Q: What is the target, and where does the binder sit on it?

A: It is an alpha/beta hydrolase from Streptomyces, possibly one domain of a larger protein. The binder, a nanobody, sits on an arginine-rich surface made mostly of loops. Nothing here is measured in a lab: structures and outcomes alike are computed predictions.

Q: The target sequence is: MVVAHSLGTVVAYEALCAERRHRDLTLVTLGSPLGIRNLVLDRLDPAPLSGRARWPGAVRAWTNVADGSDVVALVPELAPAFGEAVRDVRVHNGTHAHDARPYLTAAETGRAIAEALGMPGA

The starting nanobody is: QVQLQESGGGLVQAGGSLRLSCAASGSKTKIDNSDWDRQAPGKQRELVATIDSKGEPNYADSVKGRFTISRDNAKNTVYLQMNSLKPEDTAVYYCNALFRPDRTTIDQYWGQGTQVTVSS

Structure prediction before any mutation:
């Protein structure tokens, strides 16, 4: 399982795309800028074709967690660009909307991690 | 177990055409998304064409107007029609196919690659 926050989600995405072997990794992205056209999405490696980005090859399941007030997560839903299999989840982090700690302590993030680890009742 | 079988590669003169096929076997579901990549000797692998579950294609600028990706869901097969081939199209071509056993899970497979050589 890979959990990444903010600009770390770009590094994680590109690394997981470069892995071409069959793998069962779960990706959890927190406050991700990946969906931002021109600045991030269109500059990814591999580059998207017509705004359609490649699904990262090492990843079997992807949960994206975003606060709508997080200025880095300007495009809080990633499924439109990365594929319908992305599970987009909204959270409310309060006044520190982009900080890693509110994201990591959110019940929604905990549920995504528990599901990835195969824990019942997540 | 799902297996991808690529075929249709070979040697062709510049200006010629080839049709690559990528046939999936061992799957109960159809291909969701599929891509063709290529890798020339000493170069990084590059994305050439994509096709989604609705049949919408996308192409790298270097192949637009010359290559056509298509799919036949009844045969669980993806095709790459390559026209007006140039020596710079010489590469090993790899098929990738995504399967969705459920709404949020992706199973991804790569073919072994097929050689395309375009002579001048």
């Amino acid at each position: 399982m890979v959990v990444a926050h903010s600009l770390g989600t770009v590094v994680a995405y590109e690394a997981l795309c470069a892995e071409r072997r069959h793998r069962d990794l779960t990706l959890v992205t927190l406050g991700s800028p990946l969906g931002i056209r021109n600045l991030v999405l269109d500059r990814l490696d591999p580059a998207p074709l017509s705004g359609r980005a490649r699904w990262p090859g090492a990843v079997r399941a992807w949960t994206n967690v975003a606060d709508g007030s997080d200025v880095v997560a300007l495009v809080p839903e990633l499924a439109p660009a990365f594929g319908e299999a992305v599970r987009d989840v909204r959270v409310h982090n309060g006044t520190h909307a982009h900080d890693a700690r509110p994201y990591l302590t959110a019940a929604e993030t905990g549920r995504a991690i528990a599901e990835a680890l195969g824990m019942p009742g997540a | 177990q799902v297996q991808l079988q690529e075929s249709g590669g070979g040697l062709v003169q510049a200006g010629g055409s080839l049709r690559l096929s990528c046939a999936a076997s061992g799957s109960k579901t159809k291909i969701d998304n599929s891509d063709w990549d290529r890798q020339a000797p000493g170069k990084q692998r590059e994305l050439v064409a994509t096709i989604d579950s609705k049949g919408e294609p996308n192409y790298a600028d270097s192949v637009k107007g010359r290559f056509t990706i298509s799919r036949d869901n009844a045969k669980n097969t993806v095709y790459l029609q390559m026209n007006s081939l140039k020596p710079e199209d010489t590469a090993v071509y790899y098929c990738n196919a995504l399967f969705r056993p459920d709404r949020t899970t992706i199973d991804q497979y790569w073919g072994q690659g097929t050689q395309v050589t375009v002579s001048s």

How do they meet?

A: Numbering runs sequentially along each chain, not by an antibody scheme. Binder D35 and D37 form salt bridges with target R54, binder D52 with target R52, and binder D107 with target R60. The nanobody's CDR3 loop also lies against target W55, E84 and A85.

Q: What is the verdict on E56->Q, P101->Y and T104->L together: a help, a hindrance or neither?

A: A hindrance to predicted binding. Binder positions 56 in CDR2 and 101 in CDR3 make no lasting contact before or after. In CDR3, T104 grazes target R60, A61 and A85, while leucine rests on R87. These contacts do not explain the loss, and no single mutation can be blamed.

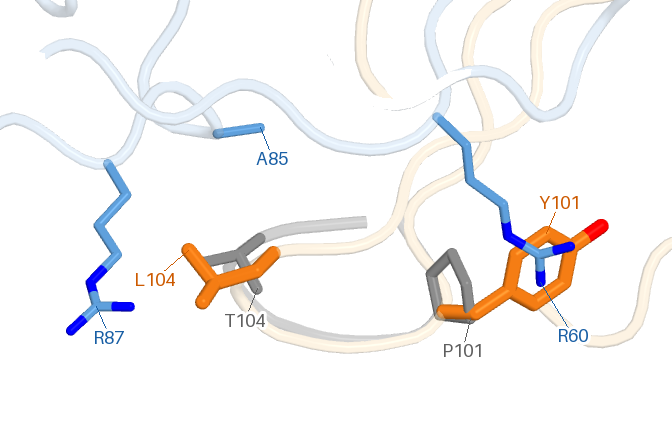
T104->L and P101->Y near target R60, A85 and R87, with old side chains gray, new ones orange and target residues blue. Here and below, any dashes link polar atoms that lie close in one sampled model; a bond that most other predictions lack is treated as absent in the text.

Q: Could D35->K, E56->M and Y59->F cost the binder some of its grip?

A: Yes, the predicted grip loosens greatly, leaving no reliable bound structure. In CDR2, E56 has no stable contact to lose and Y59 only brushes target L49. The likeliest culprit is D35->K in CDR1, which puts a positive charge where an acid pairs with target R54, though it is not tested alone.

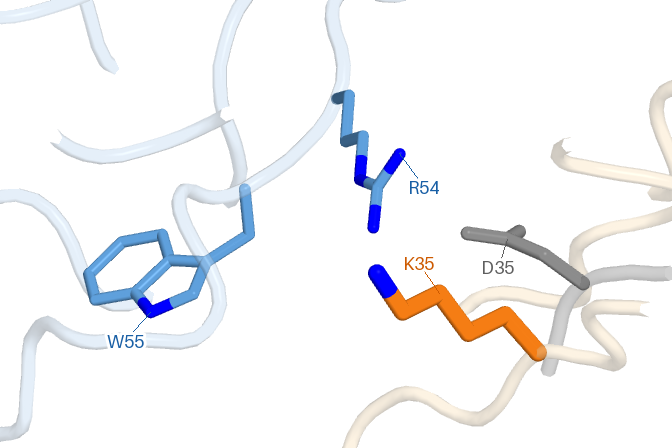
D35->K beside target R54 and W55.

Q: If T105->E were the only difference from the best design so far, would binding remain the same?

A: Yes, about the same in the prediction. Threonine and glutamate at this CDR3 position both lie against target R60. An acid might seem suited to that arginine, but no salt bridge forms here.

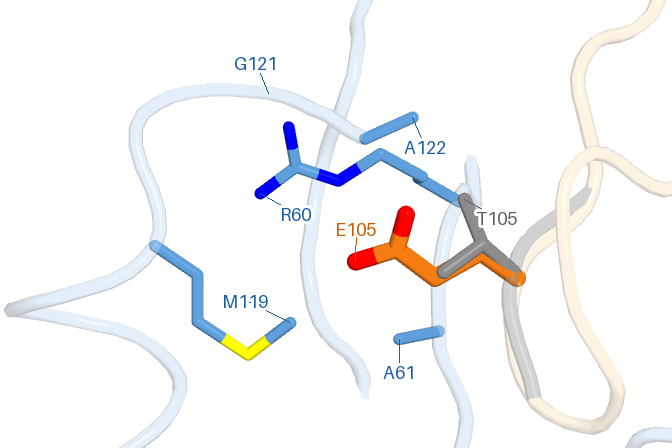
T105->E with target R60, A61 and nearby residues.

Q: What is the predicted effect of E56->D?

A: Neutral. The mutation shortens a CDR2 side chain while keeping its charge, and neither acid holds a consistent contact with the target.

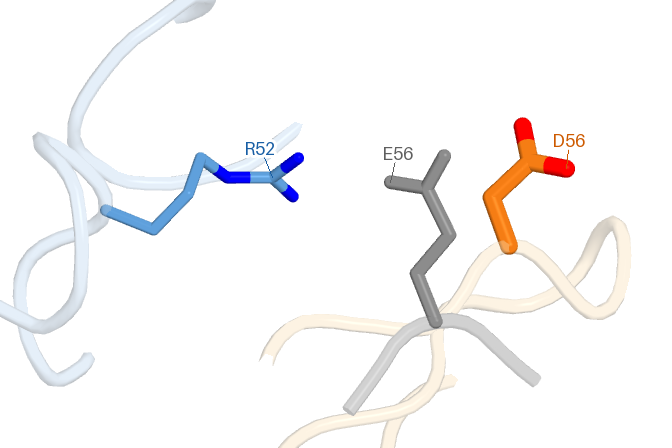
E56->D near target R52.

Q: Does the R100->I variant weaken or strengthen the association?

A: It weakens the modelled association. R100 in CDR3 rests against target E84 and A85, and isoleucine loses both contacts. It probably lacks the reach, and it has no positive charge to complement E84.

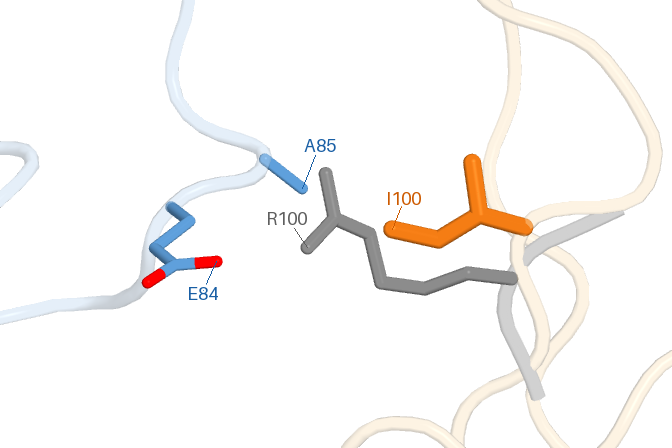
R100->I beside target E84 and A85.

Q: Does I106->D sacrifice binding strength?

A: Yes, a great deal of predicted strength, and the binder can no longer be placed with confidence. I106 in CDR3 nestles against target W55 and A85 and makes a backbone-to-backbone hydrogen bond with R60. Aspartate presumably pays heavily for bringing a charge into this nonpolar spot.

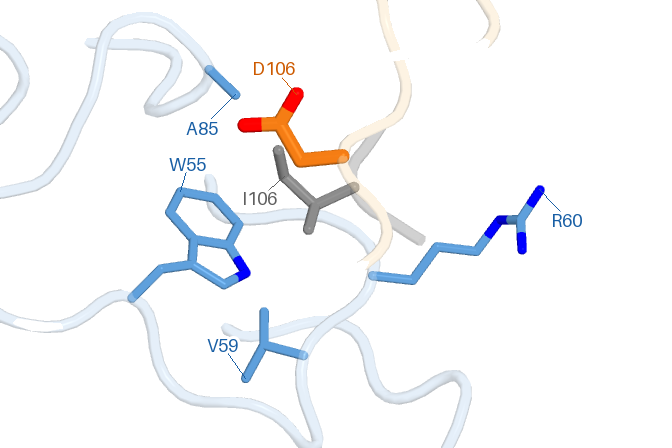
I106->D among target W55, V59, R60 and A85.

Q: Are D52->A, Y59->F and P101->L a help, a hindrance or neither?

A: Neither, by the prediction. Alanine gives up the CDR2 salt bridge with target R52, and position 59 still skims L49. L101 now grazes target R60, and binder Y109 settles against target R23. Either the bridge is dispensable or the other changes offset its loss. The best design so far remains the starting one.

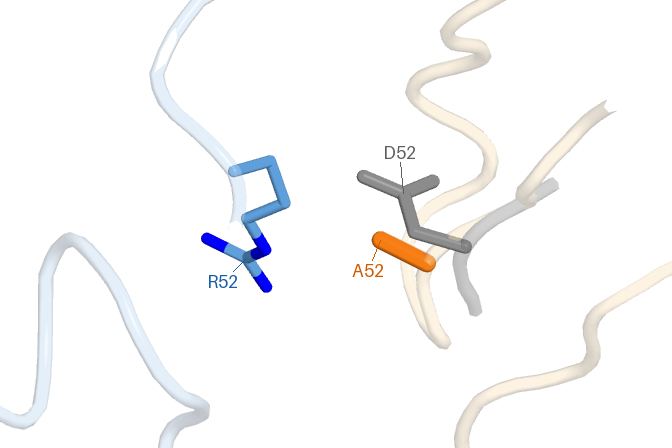
D52->A beside target R52.

Q: Could Q108->S loosen the grip?

A: No, the predicted grip tightens greatly. Q108 in CDR3 only brushes target W55, P56 and G57, whereas serine sits against G57 and gains a hydrogen bond to H22 involving backbone. Binder Y109 meets target H22 and binder W110 meets target R54, although binder D107 comes near the like-charged target D24. The smaller side chain probably lets this stretch settle closer. The mutation is carried forward.

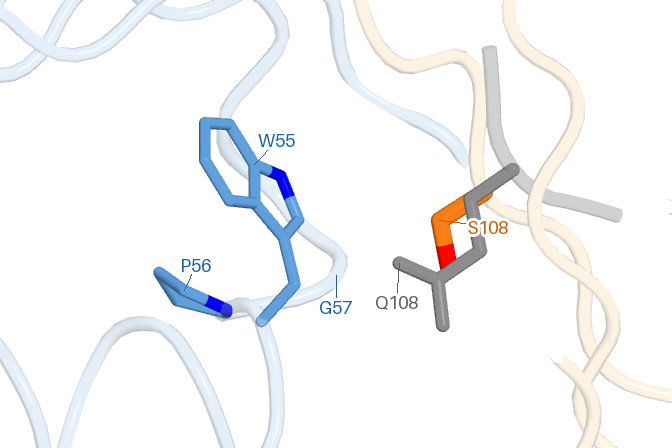
Q108->S beside target W55, P56 and G57.

Q: With T104->Y as the only difference from that new best, would binding stay the same?

A: No, it is predicted to increase. In this design T104 rests on target R87 alone, while tyrosine spans A85, V86 and R87. Its broad ring plausibly covers surface that threonine cannot reach. The best design so far now carries both S108 and Y104.

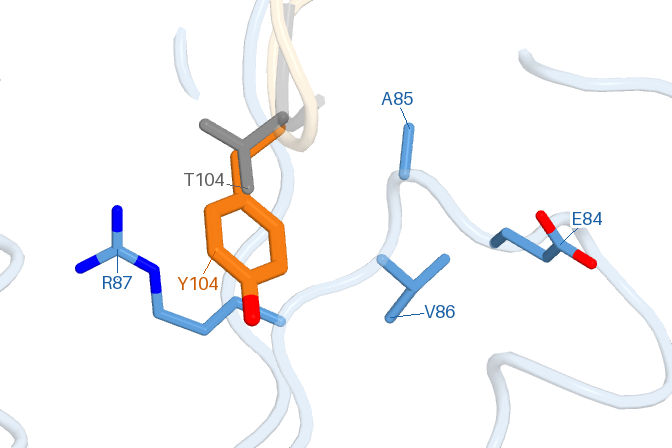
T104->Y beside target E84, A85, V86 and R87.

Q: What is the computed effect of E56->N?

A: Neutral. In the best design so far, binder E56 does form a salt bridge with target R52. Asparagine loses that contact at no evident cost, suggesting the pairing contributes little.

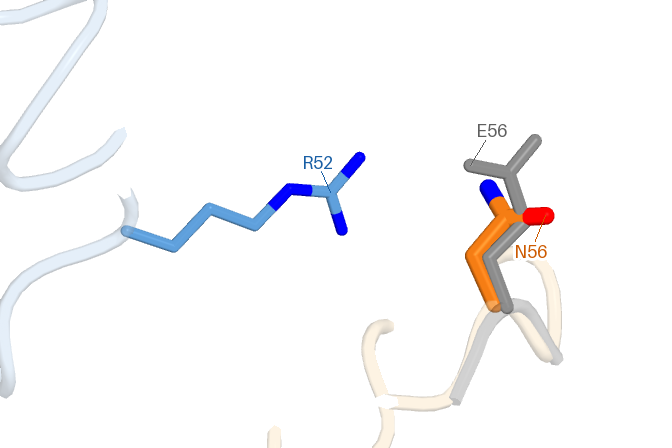
E56->N near target R52.

Q: On this background, does T105->E weaken or strengthen the association?

A: It does neither in the model. Glutamate still lies against target R60 and now adds a salt bridge. Meanwhile binder S108 and Y109 lose target H22, Y109 meets R23, and binder D107 is no longer close to target D24. Gains and losses may cancel, and the variant is not kept.

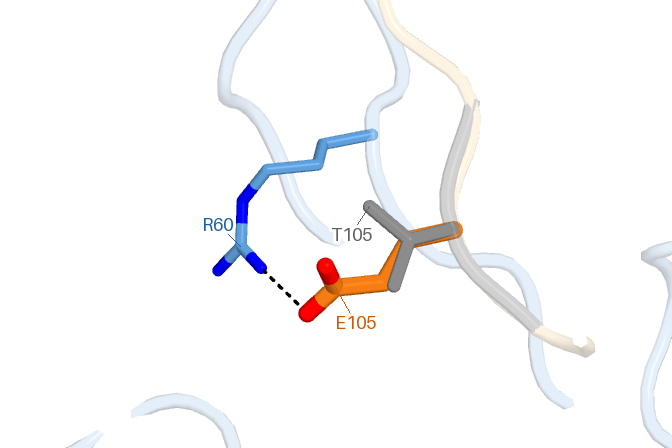
T105->E beside target R60.

Q: Does R103->K sacrifice strength?

A: No, predicted strength is preserved. Both residues are long and positive, and at this CDR3 position both make only glancing contact with target E84 and A85.

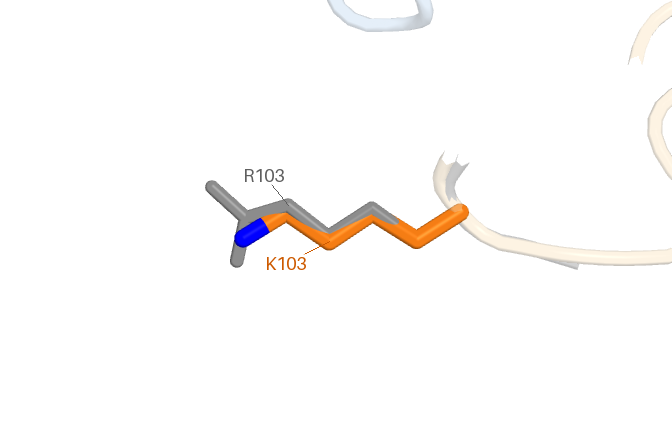
R103->K, with no target residue close enough to be drawn.

Q: What is the verdict on N58->A, L98->N and T105->E together?

A: A help to predicted binding. In CDR2, alanine gives up N58's hydrogen bond to target S50 but stays against L49. In CDR3, N98 keeps only a light touch on target W55, where leucine sat firmly, and E105 forms its salt bridge with target R60.

Elsewhere, binder L47 reaches target P46, binder T50 reaches target L49, and binder E56 gains a backbone hydrogen bond with target R52, while the contacts with target H22 disappear. The smaller residue at 58 may let CDR2 move closer, but no mutation can take sole credit, and T105->E alone is neutral. All three are carried forward.

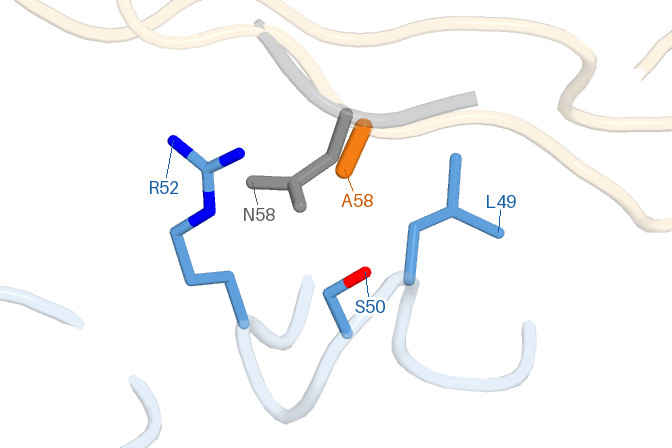
N58->A beside target L49, S50 and R52.

Q: Could R103->K cost this updated design some grip?

A: No, the expected grip stays as before. Lysine, like arginine, again merely skims target E84 and A85, so there is little to gain or lose.

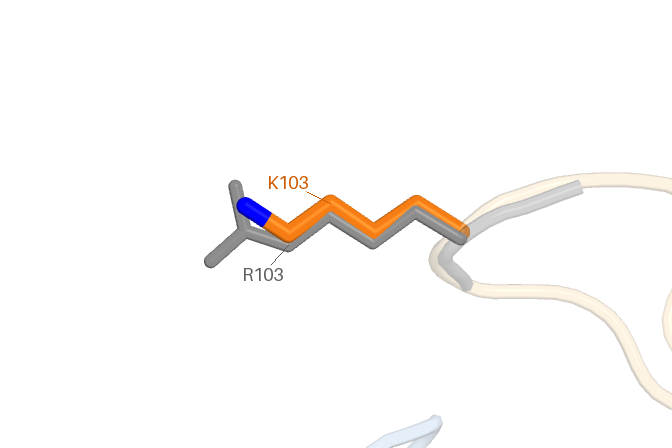
R103->K, with no target residue within drawing range.

Q: If D52->N were the only change, would binding remain the same?

A: Yes, roughly, in the prediction. Asparagine has a similar shape but no charge, so the salt bridge with target R52 fades to a slight contact. Binder R100 also loses a salt bridge with target E84. As with the earlier alanine variant, the charge at binder position 52 looks optional.

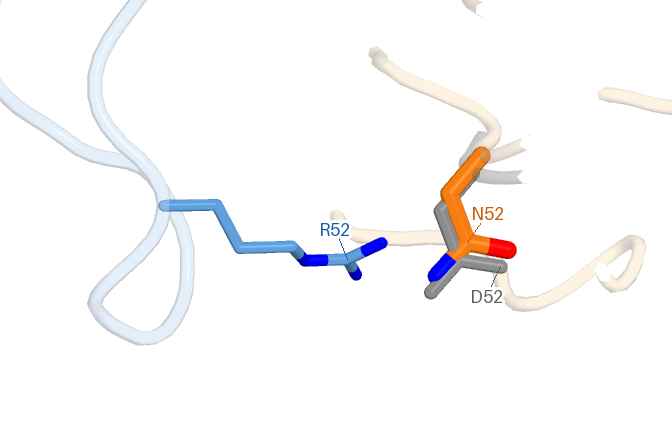
D52->N beside target R52.

Q: What does Y109->F do to predicted binding?

A: Neutral. Either ring at this CDR3 position lies against target R23, so the tyrosine hydroxyl appears to add little.

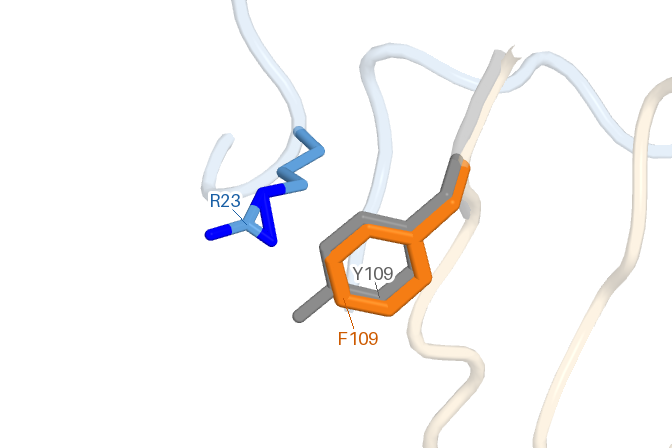
Y109->F beside target R23.

Q: Does the variant with T50->E, Y104->F and Y109->D weaken or strengthen the association?

A: It weakens the predicted association, despite new salt bridges. In CDR2, E50 leaves threonine's contact with target L49 to pair with target R52, which binder D52 now also rests against. D109 replaces a ring on target R23 with a charge pair, and F104 keeps tyrosine's contacts with target A85, V86 and R87.

Binder L47 loses target P46, and binder P57 loses a backbone hydrogen bond with target R52. Exposed salt bridges may not repay the lost close fit, but the mutations cannot be judged separately.

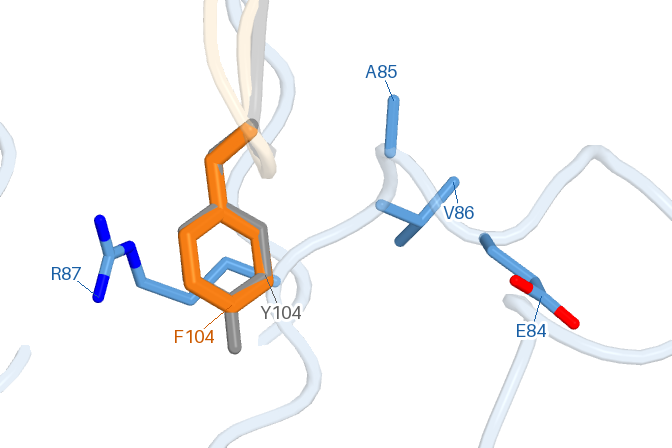
Y104->F beside target E84, A85, V86 and R87.

Q: Which design is best overall?

A: The one carrying N58->A, L98->N, T104->Y, T105->E and Q108->S. It is predicted to bind far better than the starting nanobody, with a confidently modelled interface.

Its sequence is: QVQLQESGGGLVQAGGSLRLSCAASGSKTKIDNSDWDRQAPGKQRELVATIDSKGEPAYADSVKGRFTISRDNAKNTVYLQMNSLKPEDTAVYYCNANFRPDRYEIDSYWGQGTQVTVSS

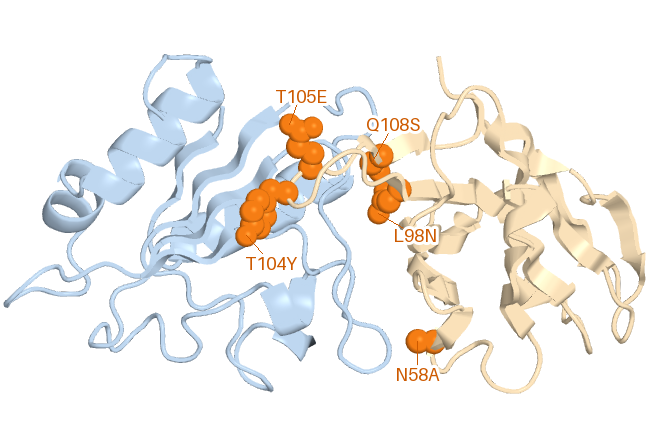
The whole final complex, with the target pale blue, the binder pale orange and side chains that differ from the start as orange spheres.

Q: What does this target want from a binder?

A: The predictions favor a closely fitting CDR3: a small residue at 108 against target G57, a broad ring at 104 across target A85 to R87, a nonpolar side chain at 106 against target W55 and A85, and arginine at 100 reaching target E84. They also appear to favor keeping binder D35 and D37 paired with target R54, and L47, T50 and A58 around target L49, although none of these is tested singly.

They disfavor an acid at 106, isoleucine at 100 and, probably, a positive charge at 35. Binder positions 52, 56, 103 and 105 tolerate the single mutations tried, and 109 accepts either ring. For all the target's arginines, adding a salt bridge does not reliably improve predicted binding, and the clearest gains come from side chains whose size and shape suit the surface.